# Minibinder mutations against a Bacillales nucleotidyl transferase domain protein

The target is a polymerase nucleotidyl transferase domain-containing protein from Bacillales.

Target sequence: MEIKQKVNLLLENFKEWSGQQPTIKGVAVVGSFARGDFHLNSDVDLTIISIDKDLTLESIKNDFHFGHIESSTIEQWGILTSLRIFYDNGLEVEYGVVTDRWVKEPLDEGTKNVVKNGFKIITEKEDIFSSVTMFLNKL

Starting binder: DIPVDVKYDVEKDEDGYYILTIEMDGEKVVEIFVKSSKVEEFAEKITKKLKGKKPKKAEKILKKAVRRFLREVKKQ

Computed backbone of the complex, before any changes:
Amino acid sequence: MEIKQKVNLLLENFKEWSGQQPTIKGVAVVGSFARGDFHLNSDVDLTIISIDKDLTLESIKNDFHFGHIESSTIEQWGILTSLRIFYDNGLEVEYGVVTDRWVKEPLDEGTKNVVKNGFKIITEKEDIFSSVTMFLNKL
Amino acid sequence: DIPVDVKYDVEKDEDGYYILTIEMDGEKVVEIFVKSSKVEEFAEKITKKLKGKKPKKAEKILKKAVRRFLREVKKQ
Repeated sequence: MEIKQKVNLLLENFKEWSGQQPTIKGVAVVGSFARGDFHLNSDVDLTIISIDKDLTLESIKNDFHFGHIESSTIEQWGILTSLRIFYDNGLEVEYGVVTDRWVKEPLDEGTKNVVKNGFKIITEKEDIFSSVTMFLNKL
Repeated sequence: DIPVDVKYDVEKDEDGYYILTIEMDGEKVVEIFVKSSKVEEFAEKITKKLKGKKPKKAEKILKKAVRRFLREVKKQ
């Protein structure tokens, strides 16, 4: 299966699954797969707005059944908790779980830098990304 | 700034996976789940390298080292 087909399958499945999670308020693709300039070894980068980061992380590992997990890492740095999963189908996905402070106005420079380099909404509840959309429209 | 207190723990689960946890100042900042036993040597080397470092520098060093380690394991 080609990398593009694997990524499309992941995003379709994650869109459906994440939309059913009460704790997840929004999901966006960032980075190369949002820009469309990915290559064979590119990871998929997701930003996930959650009201319960620990539950969301556990649910992604144990309830979002995309594939067998070959290895994973969790890194906690401020409001961002990064779950990186290497699936045995060769796909690498970074699930970047944040709180709604990530989209709180005024947007911090970290948020601005990320979304300027590629941003595509997958799931959105109650216009959670409106501050980001407004920022990008003013560029 | 006060130098970070860095601790680690490595466990091996019943399926042969190693689980490395790294704490900085009592907070879990990294958890690695891999089948490679090289994670034990990584844990010793990285915690030694972080000794005496201030928090922001320790964070930068650890992020870079984790990335490098994961890429090494993936090559194998």

All structures and binding effects described here are computed predictions, not experimental measurements.

## Y17N+F33H

Binder Tyr17, on strand 2, grazes target His68, Ile69 and Glu70, while Phe33, on strand 3, shares a backbone hydrogen bond with target Ser72. The mutant ranks worse than the starting design, which remains the baseline. It cannot be placed reliably on the target, so contacts do not explain the drop.

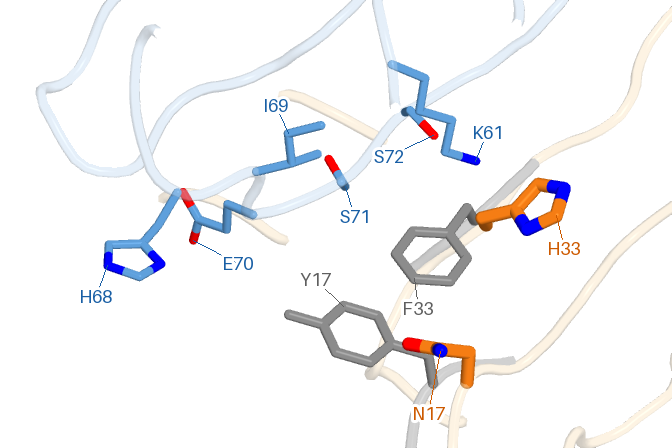
Y17N+F33H near target His68, Ile69, Glu70 and Ser72, with old side chains gray, new ones orange and target residues blue. Throughout, dashed lines are the polar contacts of just the one model drawn; the text goes by what most predictions agree on, which may be fewer bonds.

## F33H+V34S

Both mutations lie on binder strand 3, where Phe33 pairs with target Ser72 and Val34 brushes target Ser71. Together they are expected to hurt binding. His33 and Ser34 keep those same contacts, so the cost may come from making two hydrophobic strand positions polar.

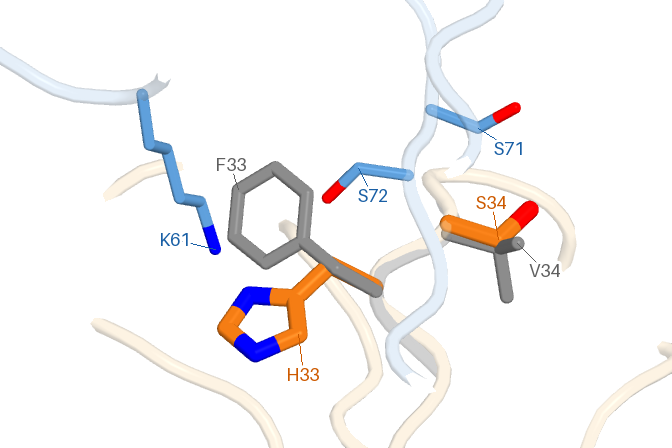
F33H+V34S with target Lys61, Ser71 and Ser72.

## Y17W

Binder Tyr17, at the fringe of target His68, Ile69 and Glu70, becomes a larger aromatic residue. The mutant ranks about level with the baseline and is not kept. Trp17 rests against target Glu70, while binder Lys74 trades its salt bridge with target Glu92 for a hydrogen bond to the target's Gly90 backbone. The gains and the loss may cancel.

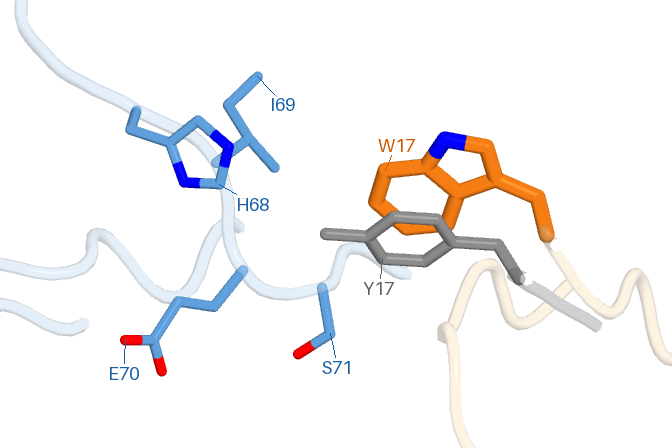
Y17W beside target His68, Ile69, Glu70 and Ser71.

## R67Q+K74R

On binder helix 2, Arg67 sits near the like charge of target Arg84, and Lys74 lies against target Phe86 with a salt bridge to target Glu92. The ranking is essentially unchanged, and the baseline stays. Arg74 reproduces the lysine's contacts, Gln67 has no lasting partner, and binder Ile32 loses contact with target Thr73. Any relief of charge repulsion may be offset by the lost packing.

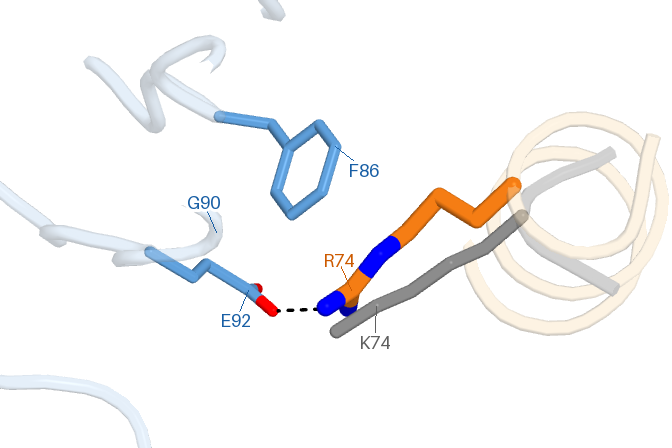
K74R with target Phe86, Gly90 and Glu92.

## K74P

Proline replaces binder Lys74, removing the side chain that meets target Phe86 and Glu92. This is expected to neither help nor hurt, and is not carried forward. Pro74 makes no stable contact, and binder Ile32 leaves target Thr73. Other binder residues appear to compensate: Arg71 covers target Phe86, Arg67 forms a salt bridge with target Asp43, and the Glu31 backbone hydrogen-bonds to target Thr73.

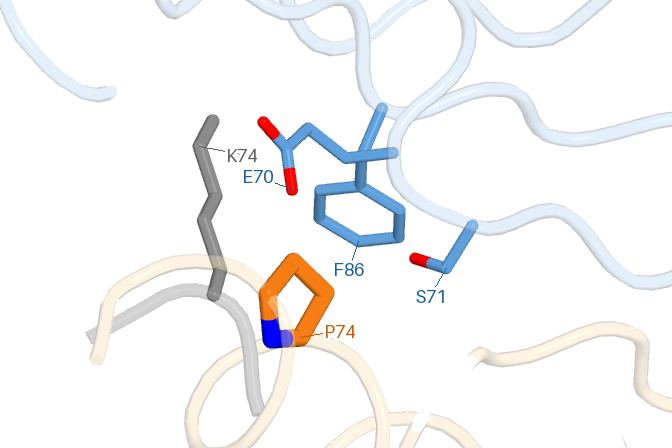
K74P near target Glu70, Ser71 and Phe86, with the old binder laid onto the new pose.

## L62A

Leu62, on helix 2, is one of several binder side chains surrounding target Trp77. With alanine there, the design ranks far worse. No dependable binding arrangement emerges. A methyl group probably cannot fill the space that leucine occupies beside the indole ring, and the binder's own core may also suffer.

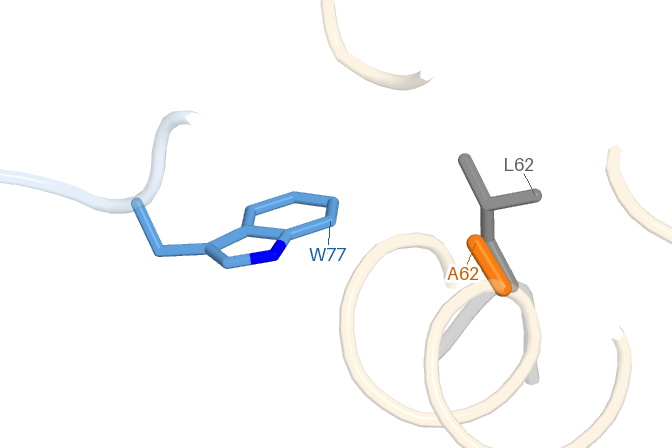
L62A and target Trp77, with the mutant laid onto the baseline pose.

## Y17M+E59M

Methionine replaces both binder Tyr17, lightly touching target His68 to Glu70, and binder Glu59, which leans on target Trp77 from helix 2. The pair is expected to hurt binding severely. The modelled complex is too uncertain to read contacts from, and the loss cannot be assigned to either mutation.

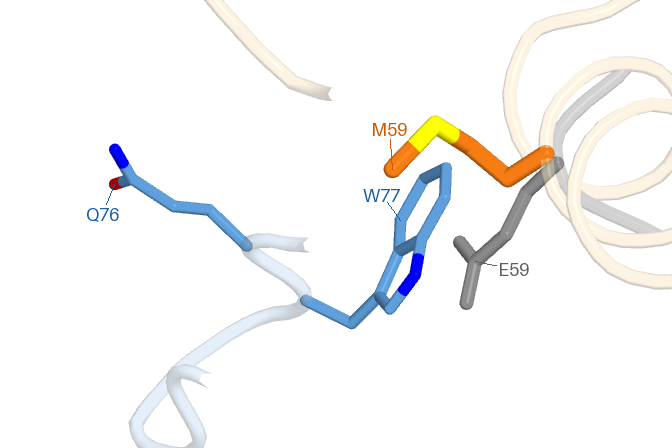
E59M near target Gln76 and Trp77, with the mutant laid onto the baseline pose.

## E31L+L62H

Binder Glu31, on strand 3, pairs backbone to backbone with target Ile74, and binder Leu62 contacts target Trp77. This mutant ranks far worse and has no trustworthy position on the target. Given the L62A result, putting polar histidine in place of Leu62 is a plausible cause, though E31L may contribute.

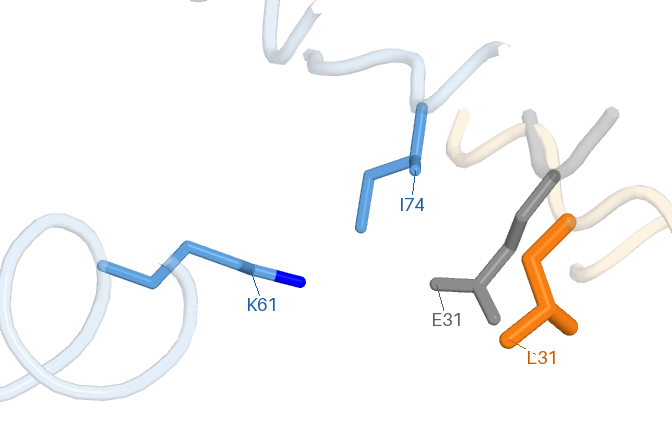
E31L near target Lys61 and Ile74, with the mutant laid onto the baseline pose.

## Y17F+E59D

Binder Tyr17, skimming target His68 to Glu70, loses its hydroxyl, and binder Glu59, against target Trp77, shortens by one methylene. The result ranks far below the baseline, with no reliable placement. Aspartate keeps the charge, so if position 59 is responsible, glutamate's length probably matters.

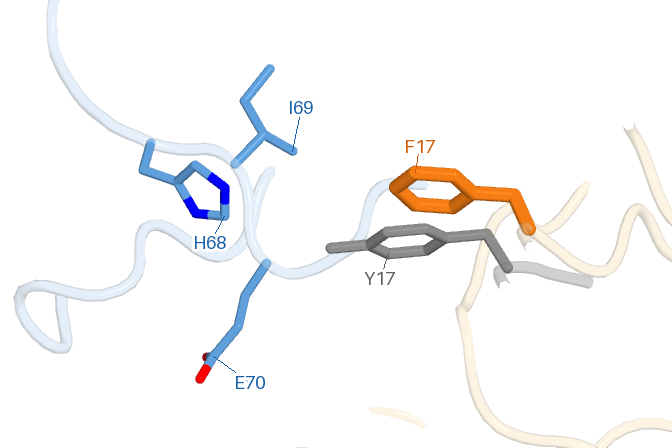
Y17F beside target His68, Ile69 and Glu70.

## Y17W+K74R

This mutant changes binder Tyr17, at the edge of target His68 to Glu70, and binder Lys74, which contacts target Phe86 and Glu92. It ranks better and becomes the baseline.

Trp17 lies against target Glu70. Arg74 forms a salt bridge with that same glutamate, contacts target Phe86 and Gly90, and hydrogen-bonds to the backbone of target Tyr87 and Gly90. Binder Val66 now meets target Thr73, and binder Arg67 gains salt bridges with target Asp43 and Glu92. Arginine's broad guanidinium group can reach more acceptors than lysine's amine, which probably supports this network. Since Y17W alone and R67Q+K74R are both neutral, the benefit seems to need Arg74 together with Trp17, Arg67 or both.

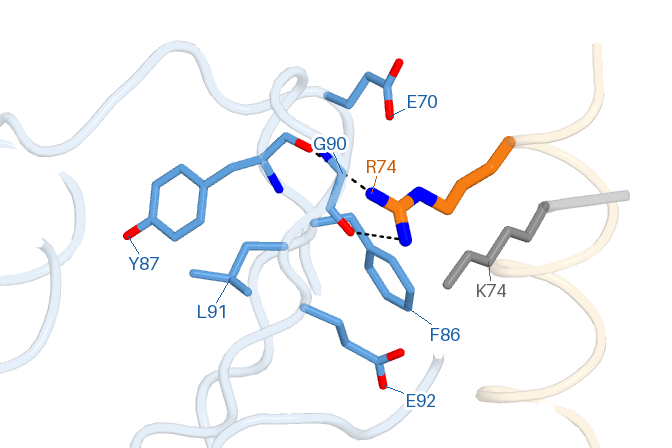
K74R among target Glu70, Phe86, Tyr87, Gly90, Leu91 and Glu92.

## Y8K+E14K

Binder Tyr8, on strand 1, and Glu14, in a loop, have no persistent contact with the target. Changing both to lysine is expected to help, and they join the baseline. Neither lysine engages the target, so contacts offer no explanation. A more positive binder might suit the acidic residues around the site.

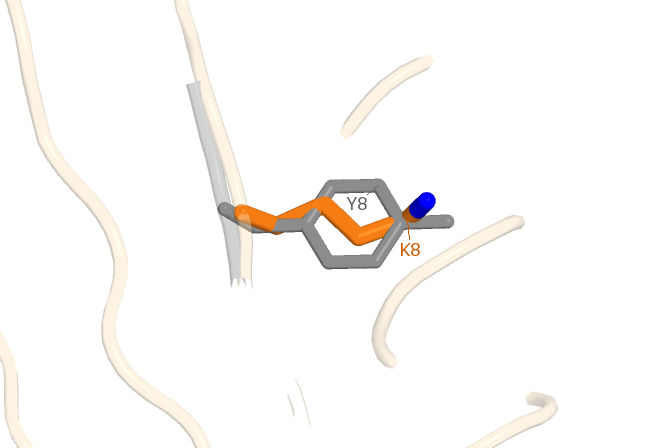
Y8K, with no target residue close enough to be drawn.

## E59L

Binder Glu59, which lies against target Trp77, becomes leucine. The mutant ranks far worse. Leu59 does not hold on to the target, and binder Val29 and Leu62 also lose their packing with target Trp77. A branched hydrophobic side chain apparently cannot maintain the arrangement that glutamate supports around the ring.

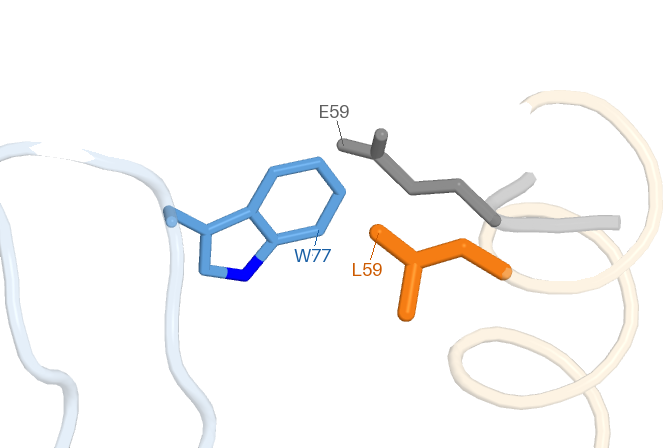
E59L beside target Trp77.

## M24F+V30E

In this baseline, binder Met24 on strand 2 only brushes target Trp77, and Val30 on strand 3 lightly touches target Ile74, Glu75 and Trp77. The two mutations are expected to hurt badly, and the binder's placement becomes uncertain. Phenylalanine might crowd the tryptophan, or the new glutamate might repel target Glu75; the effects cannot be separated.

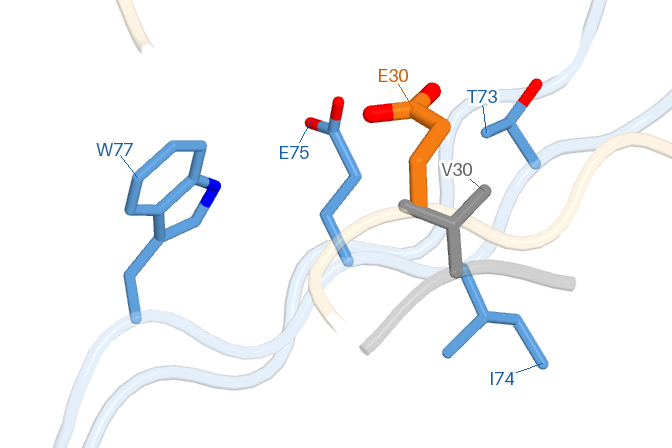
V30E near target Thr73, Ile74, Glu75 and Trp77.

## L70M

Binder Leu70, on helix 2, sits against target Thr73 and Phe86. Methionine here ranks better and is carried into the baseline. Met70 keeps both contacts and extends to target Ser71 and Ser72. Nearby, binder Val30 gains packing with target Glu75, while binder Val34 loses it with target Ser71. The longer, unbranched side chain probably follows the surface of the target's sheet more closely.

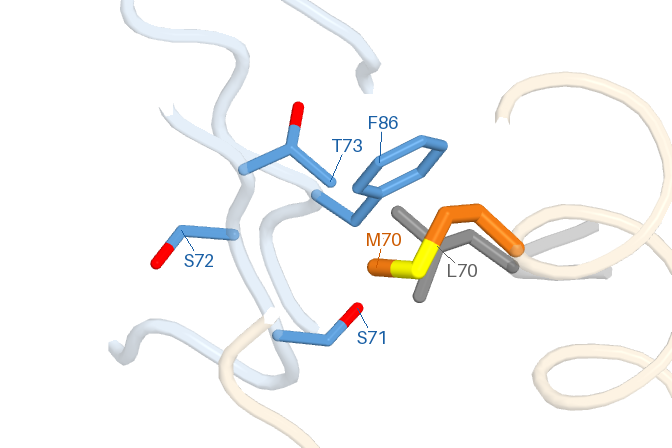
L70M with target Ser71, Ser72, Thr73 and Phe86.

## E59F

An aromatic ring replaces binder Glu59 next to target Trp77. The mutation is expected to hurt. Phe59 does contact the tryptophan, but binder Met24 and Val29 no longer pack against it, and binder Val30 parts from target Glu75. As with leucine, the substitution seems to disturb the surrounding cluster.

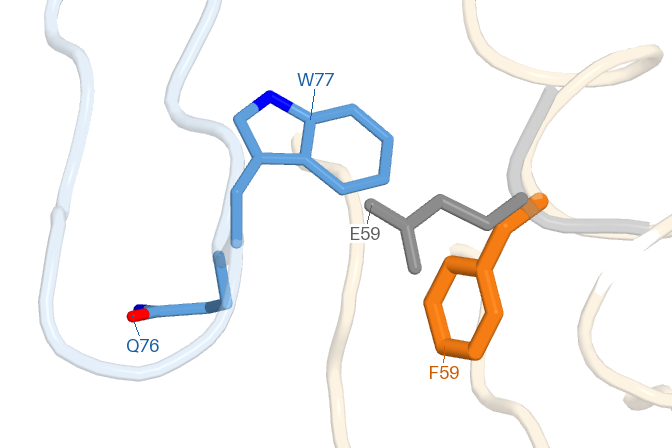
E59F beside target Gln76 and Trp77.

## E31K+R67K

Binder Glu31 pairs with the backbone of target Ile74, while binder Arg67 bridges target Asp43 and Glu92 and lies against target Arg84. With lysine at both positions, the design ranks worse. Lys31 retains the backbone bond, but Lys67 loses both salt bridges and stays near the positive target Arg84. Packing against target Trp77 also shifts from binder Val29 to binder Lys28 and Val30. The lost bridges are a likely cost, although neither mutation is tested alone.

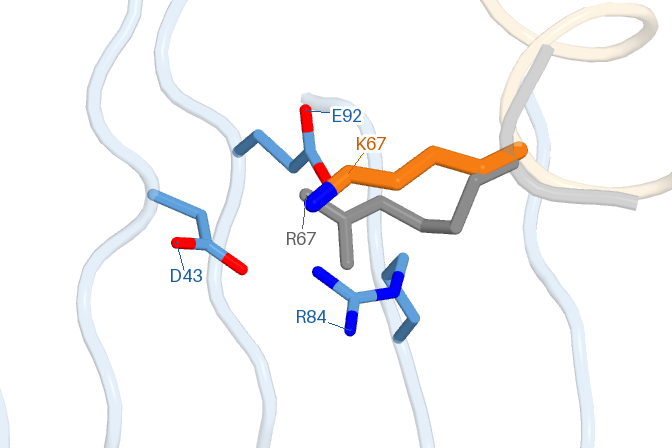
R67K with target Asp43, Arg84 and Glu92.

## I32L+K63S

Binder Ile32, on strand 3, contacts target Thr73, and binder Lys63, on helix 2, flanks target Trp77. The mutant ranks far worse. Leu32 still meets target Thr73, as binder Val66 now does, while Ser63 hydrogen-bonds to target Glu75 instead of covering the tryptophan. Binder Arg67 loses both salt bridges, binder Val30 leaves target Glu75, and binder Arg71 approaches the like-charged target Arg84. The new contacts probably cannot repay these wider losses, whichever mutation causes them.

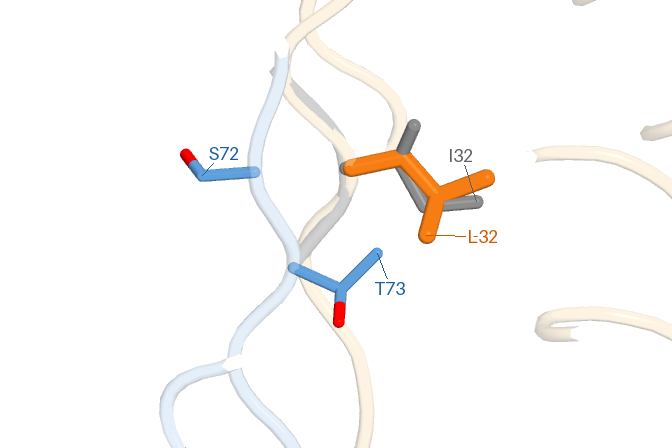
I32L beside target Ser72 and Thr73.

## R71E+R74K

On binder helix 2, Arg71 forms a salt bridge with target Glu92, and Arg74 engages target Glu70, Phe86 and the backbone of target Tyr87, Gly90 and Leu91. The mutant ranks about the same, so the baseline stands. Glu71 now faces a like charge in target Glu92, but Lys74 bridges to that residue and keeps contact with target Phe86, which may compensate. Binder Val30, Ile32 and Arg67 lose their contacts with target Glu75, Thr73 and Asp43, respectively, so contacts do not fully explain the unchanged ranking.

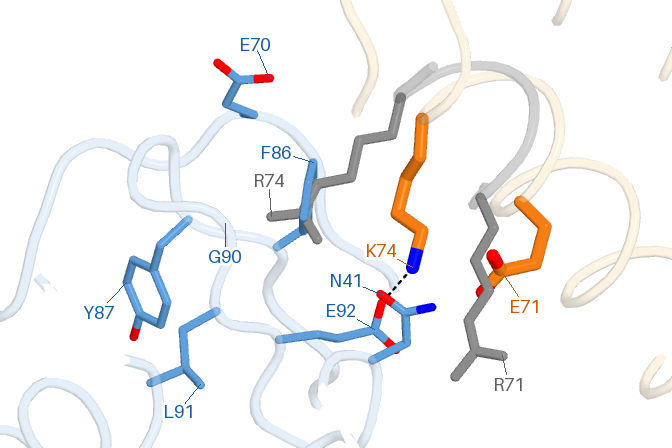
R71E+R74K with target Glu70, Phe86, Tyr87, Gly90, Leu91 and Glu92.

## Y8K+E14K+Y17W+L70M+K74R

The best design overall carries these five mutations. It ranks far better than the start, and its interface is predicted with confidence.

Final binder: DIPVDVKKDVEKDKDGWYILTIEMDGEKVVEIFVKSSKVEEFAEKITKKLKGKKPKKAEKILKKAVRRFMREVRKQ

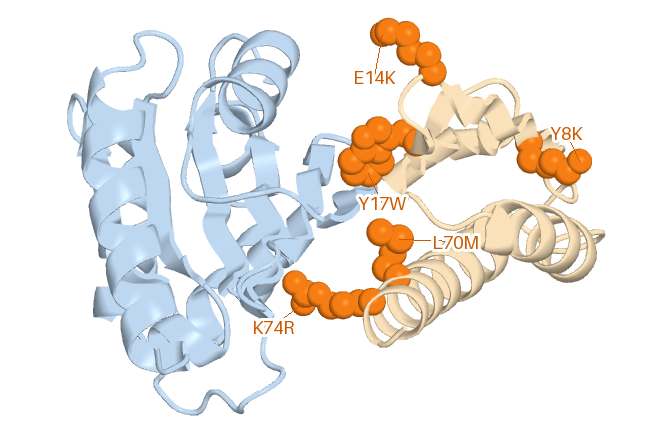
The final complex, with the target pale blue, the binder pale orange and side chains that differ from the start as orange spheres.

The predictions favor a binder that extends the target's sheet, pairing the backbones of binder Val29, Glu31 and Phe33 with target Gln76, Ile74 and Ser72. They also favor enclosing target Trp77 with binder Met24, Val29, Glu59, Leu62 and Lys63, a mix of hydrophobic side chains and long charged ones whose aliphatic stems can lie along a ring. This cluster looks least tolerant of change: every mutant that alters Glu59 or Leu62 ranks worse, most by a wide margin.

Further along the interface, the predictions favor flexible methionine at binder position 70 and arginine at 67, between target Asp43 and Glu92. Binder Trp17 and Arg74 are expected to help as a pair around target Glu70, although position 74 tolerates other residues, apparently when its neighbours compensate. Lysines at binder positions 8 and 14 are jointly favored without contacting the target.

The changes to avoid are shrinking binder Leu62 and making Glu59 hydrophobic. On the weaker evidence of double mutants, the predictions also disfavor shortening binder Glu59 or Lys63, giving up the Arg67 salt bridges, and putting polar residues at the hydrophobic positions of strand 3.